# Fitting a minibinder to a Pedobacter transferase domain

The surface covered by this binder combines a patch of aromatic and aliphatic side chains, an exposed strand edge, and a rim rich in lysine and arginine. It belongs to a 4'-phosphopantetheinyl transferase domain-containing protein from Pedobacter. Every structure and binding effect described here is predicted by computation, not measured.

Target sequence: MLGNDIVDLDLAKIQSNWRRKNYLDKIFTTEEQLLISSAKRPDEMVWLLWSMKESAYKIYNRKTGIRNFAPKSLNCTIYPNNDQIKGTVSIDNDTYFTKSDIQLQYIHTIAAPIYGKLEKIKVTIYQSPNHPGDYRSTKPGCVSHHGQYLALVY

Starting binder, 72 residues: MTEAEIKALAREYVKERGMDKQYGPDAKMEVTVIDVDNDDGDALVYVSWSYPDDDDDDDYMVGEVVFFIDLN

This is the structural model for those sequences.
């Protein structure tokens, strides 16, 4: 099993006001909020952490059948050493390994339950209008579509 | 306001803003209420879209959004 999530950063600014009262408290742990407040670009950190939670939740949801999205239960840790950031997401007794690609206009995060599988995931990102109409027939392991970006992972 | 009413309001919010248009007509929309704040009069909702997986009949999610709904 594998997960992904892509965030169209321009669209995210329109759809969500993360500076609204209680937004951070309802979605992020205290430790994650410290990462956001201390980041050079707090907006970027918000969507990075969000994409980590989503990519891991997609695996957790398929594995367990649990349909209750509880974002504060998805505990993120980041190991920032370069533009491609690695981390983990922990929920219950499960740990998922993440790798994130941060670009000017989007953030894309992939997740796997085994670190070695993370390095083997193939990523294809399309930008509107240049993406396939029938991408599901290619049997991607996970799909994420946000705004103008469609991300497939195999 | 009941959870069912909050979910109905969230579905209206999504349709009014065309948030569901990028997903095909066979995508299933689910609403989860993350938090209800009666003192502030809002709710935080998570909306996701899923397609059925033909091989094992499991759904898999293709999109999601989180936003506040005003309750009053």
């Amino acid at each position: 099993m594998l997960g992904n999530d892509i965030v169209d950063l321009d669209l995210a600014k329109i759809q969500s006001n993360w500076r609204r009262k209680n937004y951070l408290d309802k979605i992020f742990t205290t430790e994650e909020q410290l990462l956001i407040s201390s980041a050079k670009r707090p907006d970027e950190m918000v969507w990075l952490l969000w994409s980590m939670k989503e990519s891991a939740y997609k695996i957790y949801n398929r594995k367990t059948g649990i349909r209750n999205f509880a974002p504060k239960s998805l505990n993120c840790t980041i190991y920032p050493n370069n533009d491609q950031i690695k981390g983990t997401v922990s929920i219950d007794n499960d740990t998922y390994f993440t790798k994130s690609d941060i670009q000017l206009q989007y953030i894309h995060t992939i997740a796997a339950p085994i670190y070695g599988k993370l390095e083997k995931i193939k990523v294809t990102i399309y930008q509107s209008p240049n993406h396939p109409g029938d991408y599901r027939s290619t049997k991607p392991g996970c799909v994420s579509h946000h705004g103008q970006y469609l991300a497939l992972v195999y | 306001m009941t959870e069912a009413e909050i979910k109905a309001l969230a579905r209206e919010y999504v349709k009014e803003r065309g948030m569901d248009k990028q997903y095909g007509p066979d995508a299933k929309m689910e609403v989860t209420v993350i938090d209800v704040d009666n003192d502030d009069g809002d709710a935080l909702v998570y909306v996701s879209w899923s397609y059925p997986d033909d091989d094992d009949d499991d759904d898999y999610m293709v999109g999601e959004v989180v936003f506040f709904i005003d309750l009053n």

The binder presents three strands and nearby loops. Its L44, Y46 and V66 cover the patch around target I27 and W50, its V62 pairs with the backbone of target H145, and its aspartates meet the basic rim. Each candidate adds binder mutations to the current lead, initially this starting design.

## The strand edge and the basic rim

Y23P+F68I is predicted to be harmful. Binder Y23 lies against target H145 and hydrogen-bonds to its backbone, whereas proline only grazes it. On strand 3, I68 keeps contact with target R20 and Y23 but not K26. Either loss could contribute.

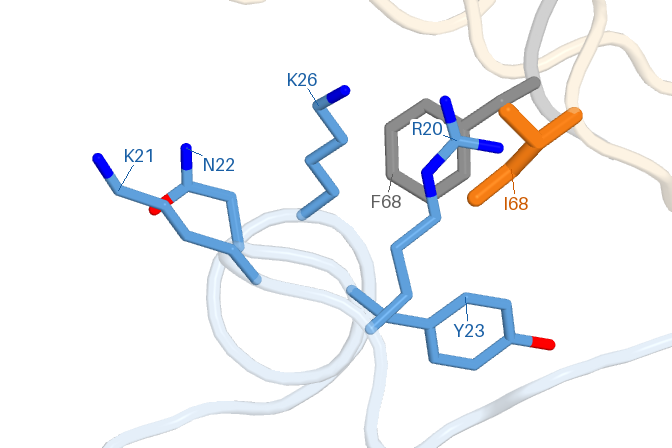
F68I is shown with the old side chain in gray, the new one in orange, and target residues including R20, Y23 and K26 in blue. Throughout, dashed lines are the polar contacts of just the one model drawn; the text goes by what most predictions agree on, which may be fewer bonds.

E30K+Y60E is predicted to be harmless but brings no gain, so the current lead stays. K30 bonds to the backbone of target R67, and E60 exchanges contact with target V143 for a salt bridge to R62. Binder D55 loses its bridge to target K139, and these changes may cancel.

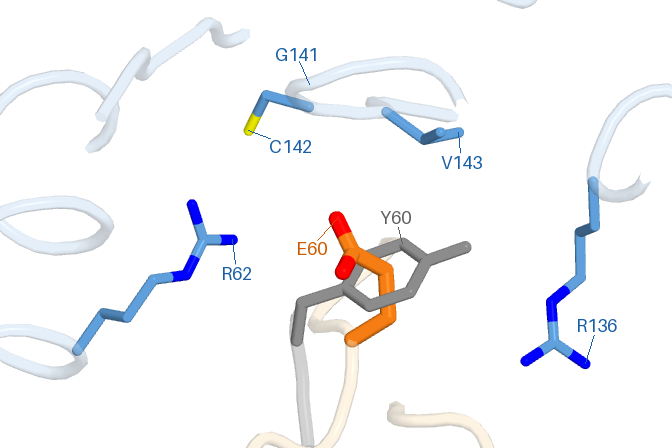
Y60E is shown near target R62, G141 and V143.

The calculation is indifferent to E30M+D56Y+F68L, which is not kept. Binder positions 30 and 56 have little target contact before or after. Leucine at 68 reaches the same target residues as phenylalanine, suggesting that the ring is dispensable.

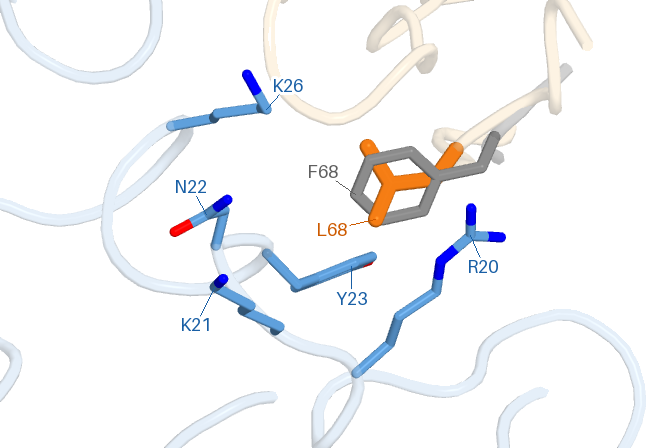
F68L appears beside target R20, Y23 and K26.

Y23K+F68L is predicted to be severely damaging. The lysine keeps the bond to the backbone of target H145 but loses tyrosine's packing, and L68 here misses target K26. Since F68L is tolerated in the preceding candidate, suspicion falls on the missing ring of binder Y23.

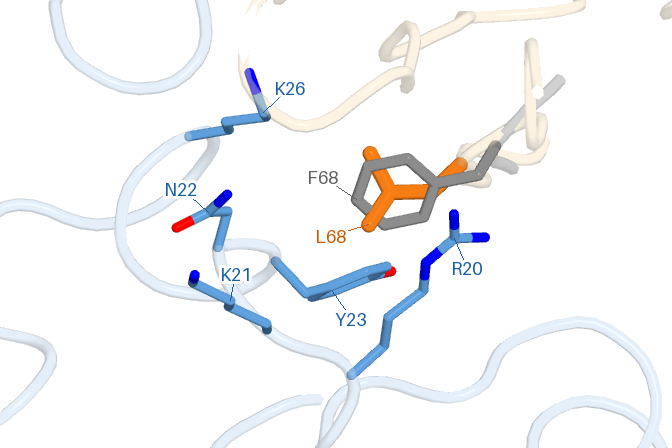
Target R20, N22, Y23 and K26 are drawn around F68L.

## The central strands and their flanking loops

The calculation disfavors Y46H+V62W+V66I. On strand 2, histidine still hydrogen-bonds to target E54 but no longer rests against it. W62 preserves the backbone pairing while losing contact with target V143, and I66 adds contact with target Y23. The lost packing may outweigh that addition.

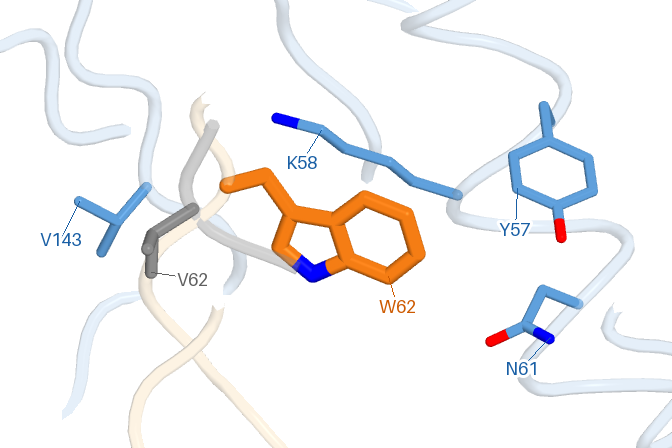
V62W is shown with target Y57, K58, N61 and V143.

D55A+V62M is predicted to be tolerated, without displacing the current lead. Alanine removes the loop's salt bridge to target K139. Methionine keeps the backbone pairing and lies against both target V143 and H145, so this strand edge appears to accept a longer, flexible side chain.

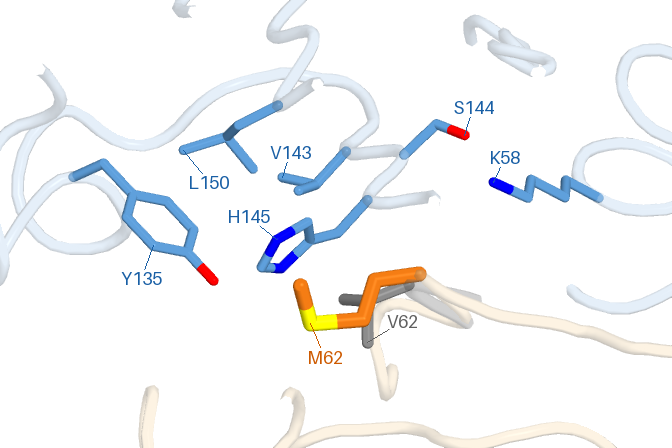
V62M lies alongside target V143, S144 and H145.

For Q22K+Y46H+P52D, the predicted effect is harmful. K22 still touches target H145, but H46 gives up packing with target W50 and E54, and D52 loses the loop's backbone hydrogen bond to target R136. New contacts with target R67 and N68 apparently do not compensate.

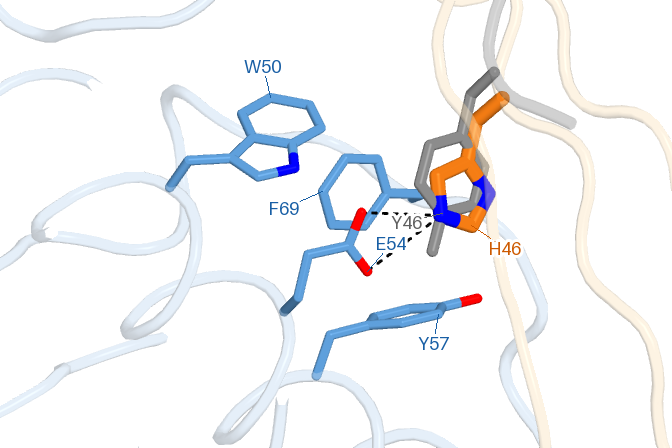
Y46H is shown among target W50, E54 and F69.

D59P+F68H is favored by the calculation and becomes the current lead. P59 brushes target R62, where aspartate has no lasting contact, and may stiffen its loop. H68 stays against target R20 and Y23 but leaves K26; its polar ring may suit this charged margin. Other contacts shift, including a new bond from binder D37 to target N22, and neither mutation can be credited alone.

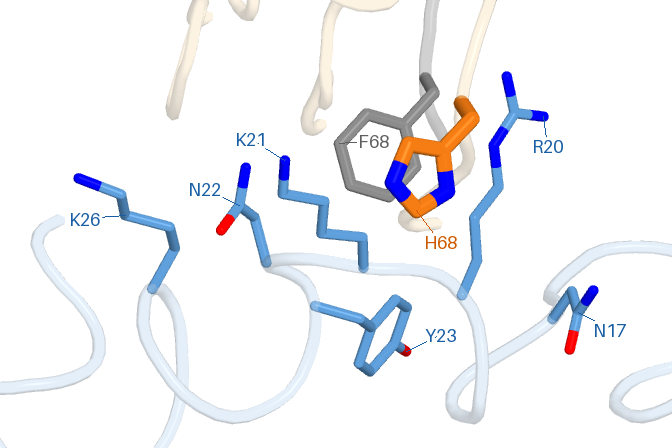
F68H appears with target R20, K21, Y23 and K26.

D26Q+L44M is predicted to be damaging. Neutral glutamine forfeits the loop's salt bridge to target R136. Methionine retains leucine's contacts with target Y23 and I27, but binder D40 and D70 lose their bridges to target K21 and R20. Poorer charge pairing is a plausible cause.

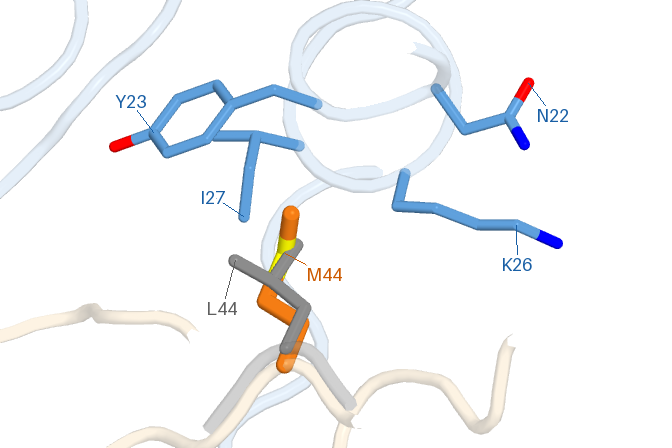
L44M is shown beside target Y23, K26 and I27.

The calculation also disfavors D26Y+D37Y. On strand 1, Y37 leans against target N22 and K26 and bonds to the N22 backbone. Y26, however, finds no stable partner, again suggesting that the bridge to target R136 matters.

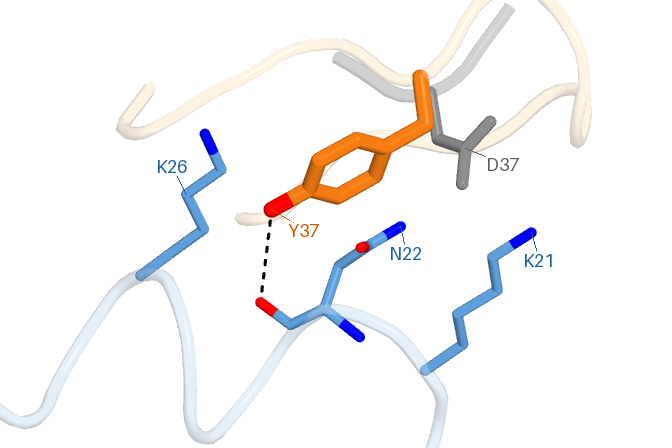
D37Y is drawn with target K21, N22 and K26.

D26Q+Y51E+V66D is predicted to be very harmful. Q26 loses the bridge to target R136, although E51 forms one in place of tyrosine's packing. D66 hydrogen-bonds to target S16 and Y23 but leaves I27. Placing a carboxylate beside target W50 probably costs more in lost hydration than those bonds repay.

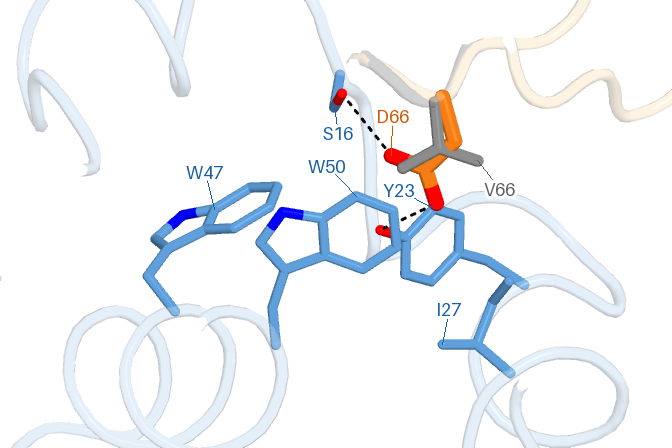
V66D is shown among target S16, Y23, I27 and W50.

With Y46H+M61F, the prediction is again harmful. H46 loses packing with target E54, while F61 trades target Y57 for N61. Every candidate carrying Y46H fares worse, which suggests that tyrosine fills this site better, though the mutation is never tested alone.

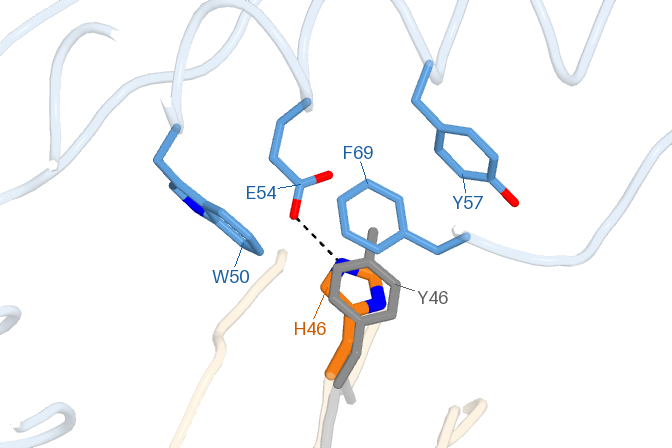
Target W50, E54, Y57 and F69 surround Y46H.

## The target's loops and adjoining helices

T32Q+D40E+M61I is predicted to be advantageous, and all three mutations enter the current lead. Threonine only skims the target's N68 and F69, whereas the longer glutamine hydrogen-bonds to N68 and the F69 backbone and rests against F69. E40 adds packing to the existing bridge with target K21, and I61 preserves contact with target Y57 and K58. Q32 shows the clearest gain in contacts, but its share of the benefit is unknown.

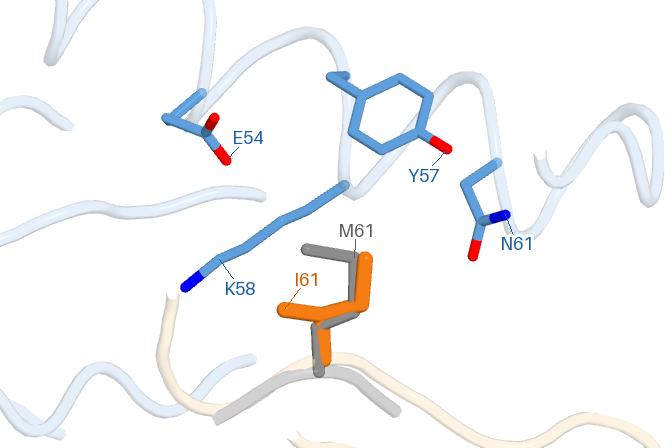
M61I is shown near target E54, Y57, K58 and N61.

The calculation strongly disfavors Q32D+D35V. D32 abandons glutamine's hydrogen bonds for a salt bridge to target R67, and V35 touches target K26 without pairing with its charge. The bridge from binder D26 to target R136 also disappears, so several polar losses may add up.

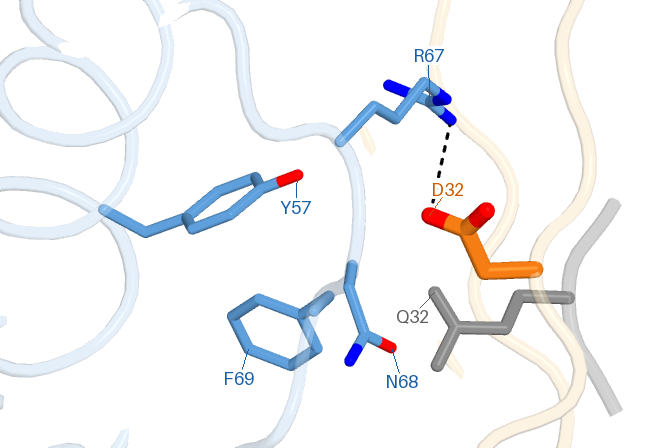
Q32D appears beside target R67, N68 and F69.

E30D+Q32P is predicted to be highly damaging. In the current lead, E30 forms a salt bridge with target R67, which the shorter aspartate scarcely reaches. Proline removes the bonds to target N68 and F69 and, lacking an amide hydrogen, may also disturb strand 1.

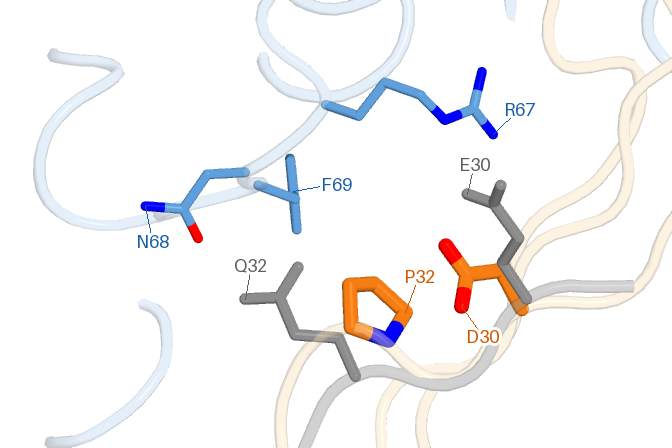
Q32P and E30D are shown with target R67, N68 and F69.

L44E+D58E+H68T is heavily disfavored by the calculation. E44 gains a bridge to target R20 but loses leucine's nonpolar contact with I27. T68 leaves target R20 and Y23 for a backbone bond to Q15, while E58 settles against target R62. Poorer coverage of the hydrophobic patch is a likely cost, alongside hydrogen bonds lost by binder Y23 and Q32.

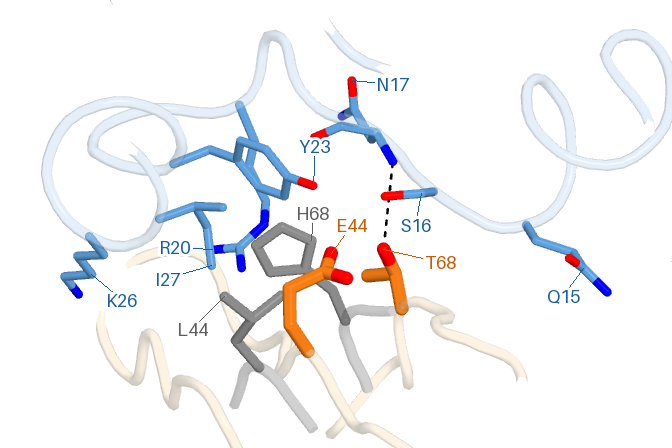
L44E and H68T are drawn with target Q15, R20, Y23 and I27.

## Along the binder's third strand

Y60R+V66A is predicted to be helpful, and both mutations join the current lead. R60 gives up target V143, bonds to the backbone of G141 and lies against R62 despite their like charges. A66 keeps valine's contacts with target S16, Y23 and W50. Binder D37 also gains a bridge to target K21, but the contacts do not clearly explain the improvement.

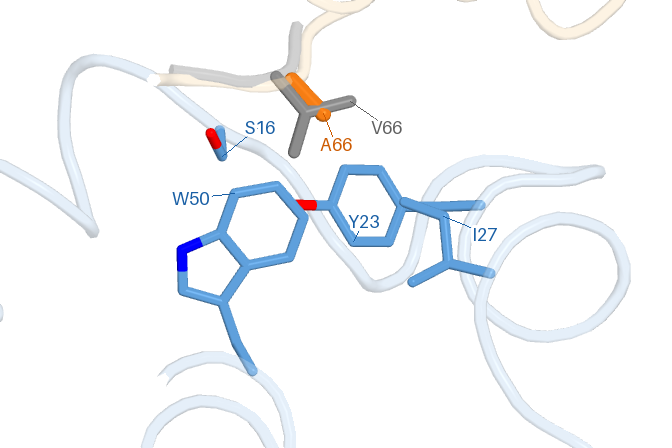
V66A is shown with target S16, Y23, I27 and W50.

P59E+E64I is predicted to be harmful. E59 forms a salt bridge with target R67, and I64 removes an acid from beside target D5 and E54 while adding contact with W50, Y57 and F69. These local changes look favorable and do not account for the result. The cost may lie elsewhere, as binder E40 parts from target K21 and binder L44 from target I27.

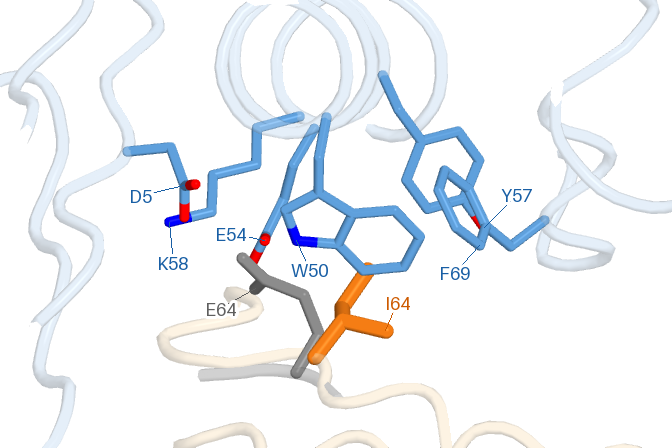
E64I appears among target D5, W50, E54, Y57 and F69.

## The interface as a whole

The best design carries T32Q+D40E+D59P+Y60R+M61I+V66A+F68H, and the calculation favors it over the start by a wide margin.

Final sequence: MTEAEIKALAREYVKERGMDKQYGPDAKMEVQVIDVDNDEGDALVYVSWSYPDDDDDDPRIVGEVAFHIDLN

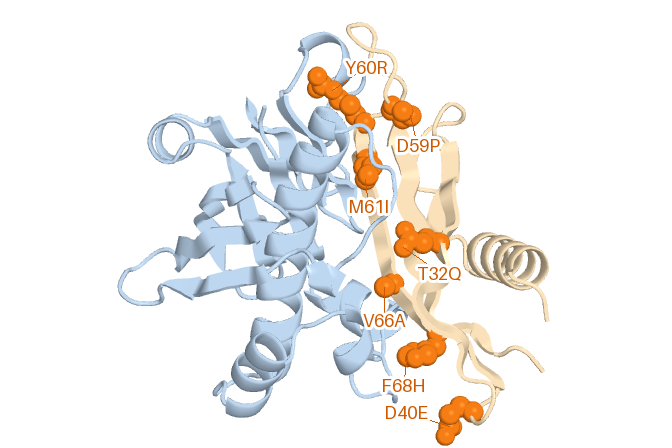
The whole final complex shows the target in pale blue, the binder in pale orange, and side chains that differ from the start as orange spheres.

The predictions favor a binder that covers the hydrophobic patch with leucine at 44, tyrosine at 46 and a small nonpolar residue at 66, with an aliphatic residue at 61 against target Y57 and K58. At target H145, they favor backbone pairing through binder position 62 and a tyrosine at binder position 23.

Around this center, the preferred binder has glutamine at 32 to bond with target N68 and F69, and histidine at 68 beside target R20. Its acids at 26, 30 and 35 meet target R136, R67 and K26, those at 37 and 40 meet K21, and those at 42 and 70 meet R20. Binder positions 55, 56 and 60 appear more permissive.

The computed outcomes argue against acids at binder positions 44 and 66, proline or aspartate at 32, replacing either key tyrosine, and removing the charge at 26. Because the mutations come in groups, these preferences remain inferences, but they suggest that a new salt bridge is no reliable substitute for established packing and hydrogen bonds.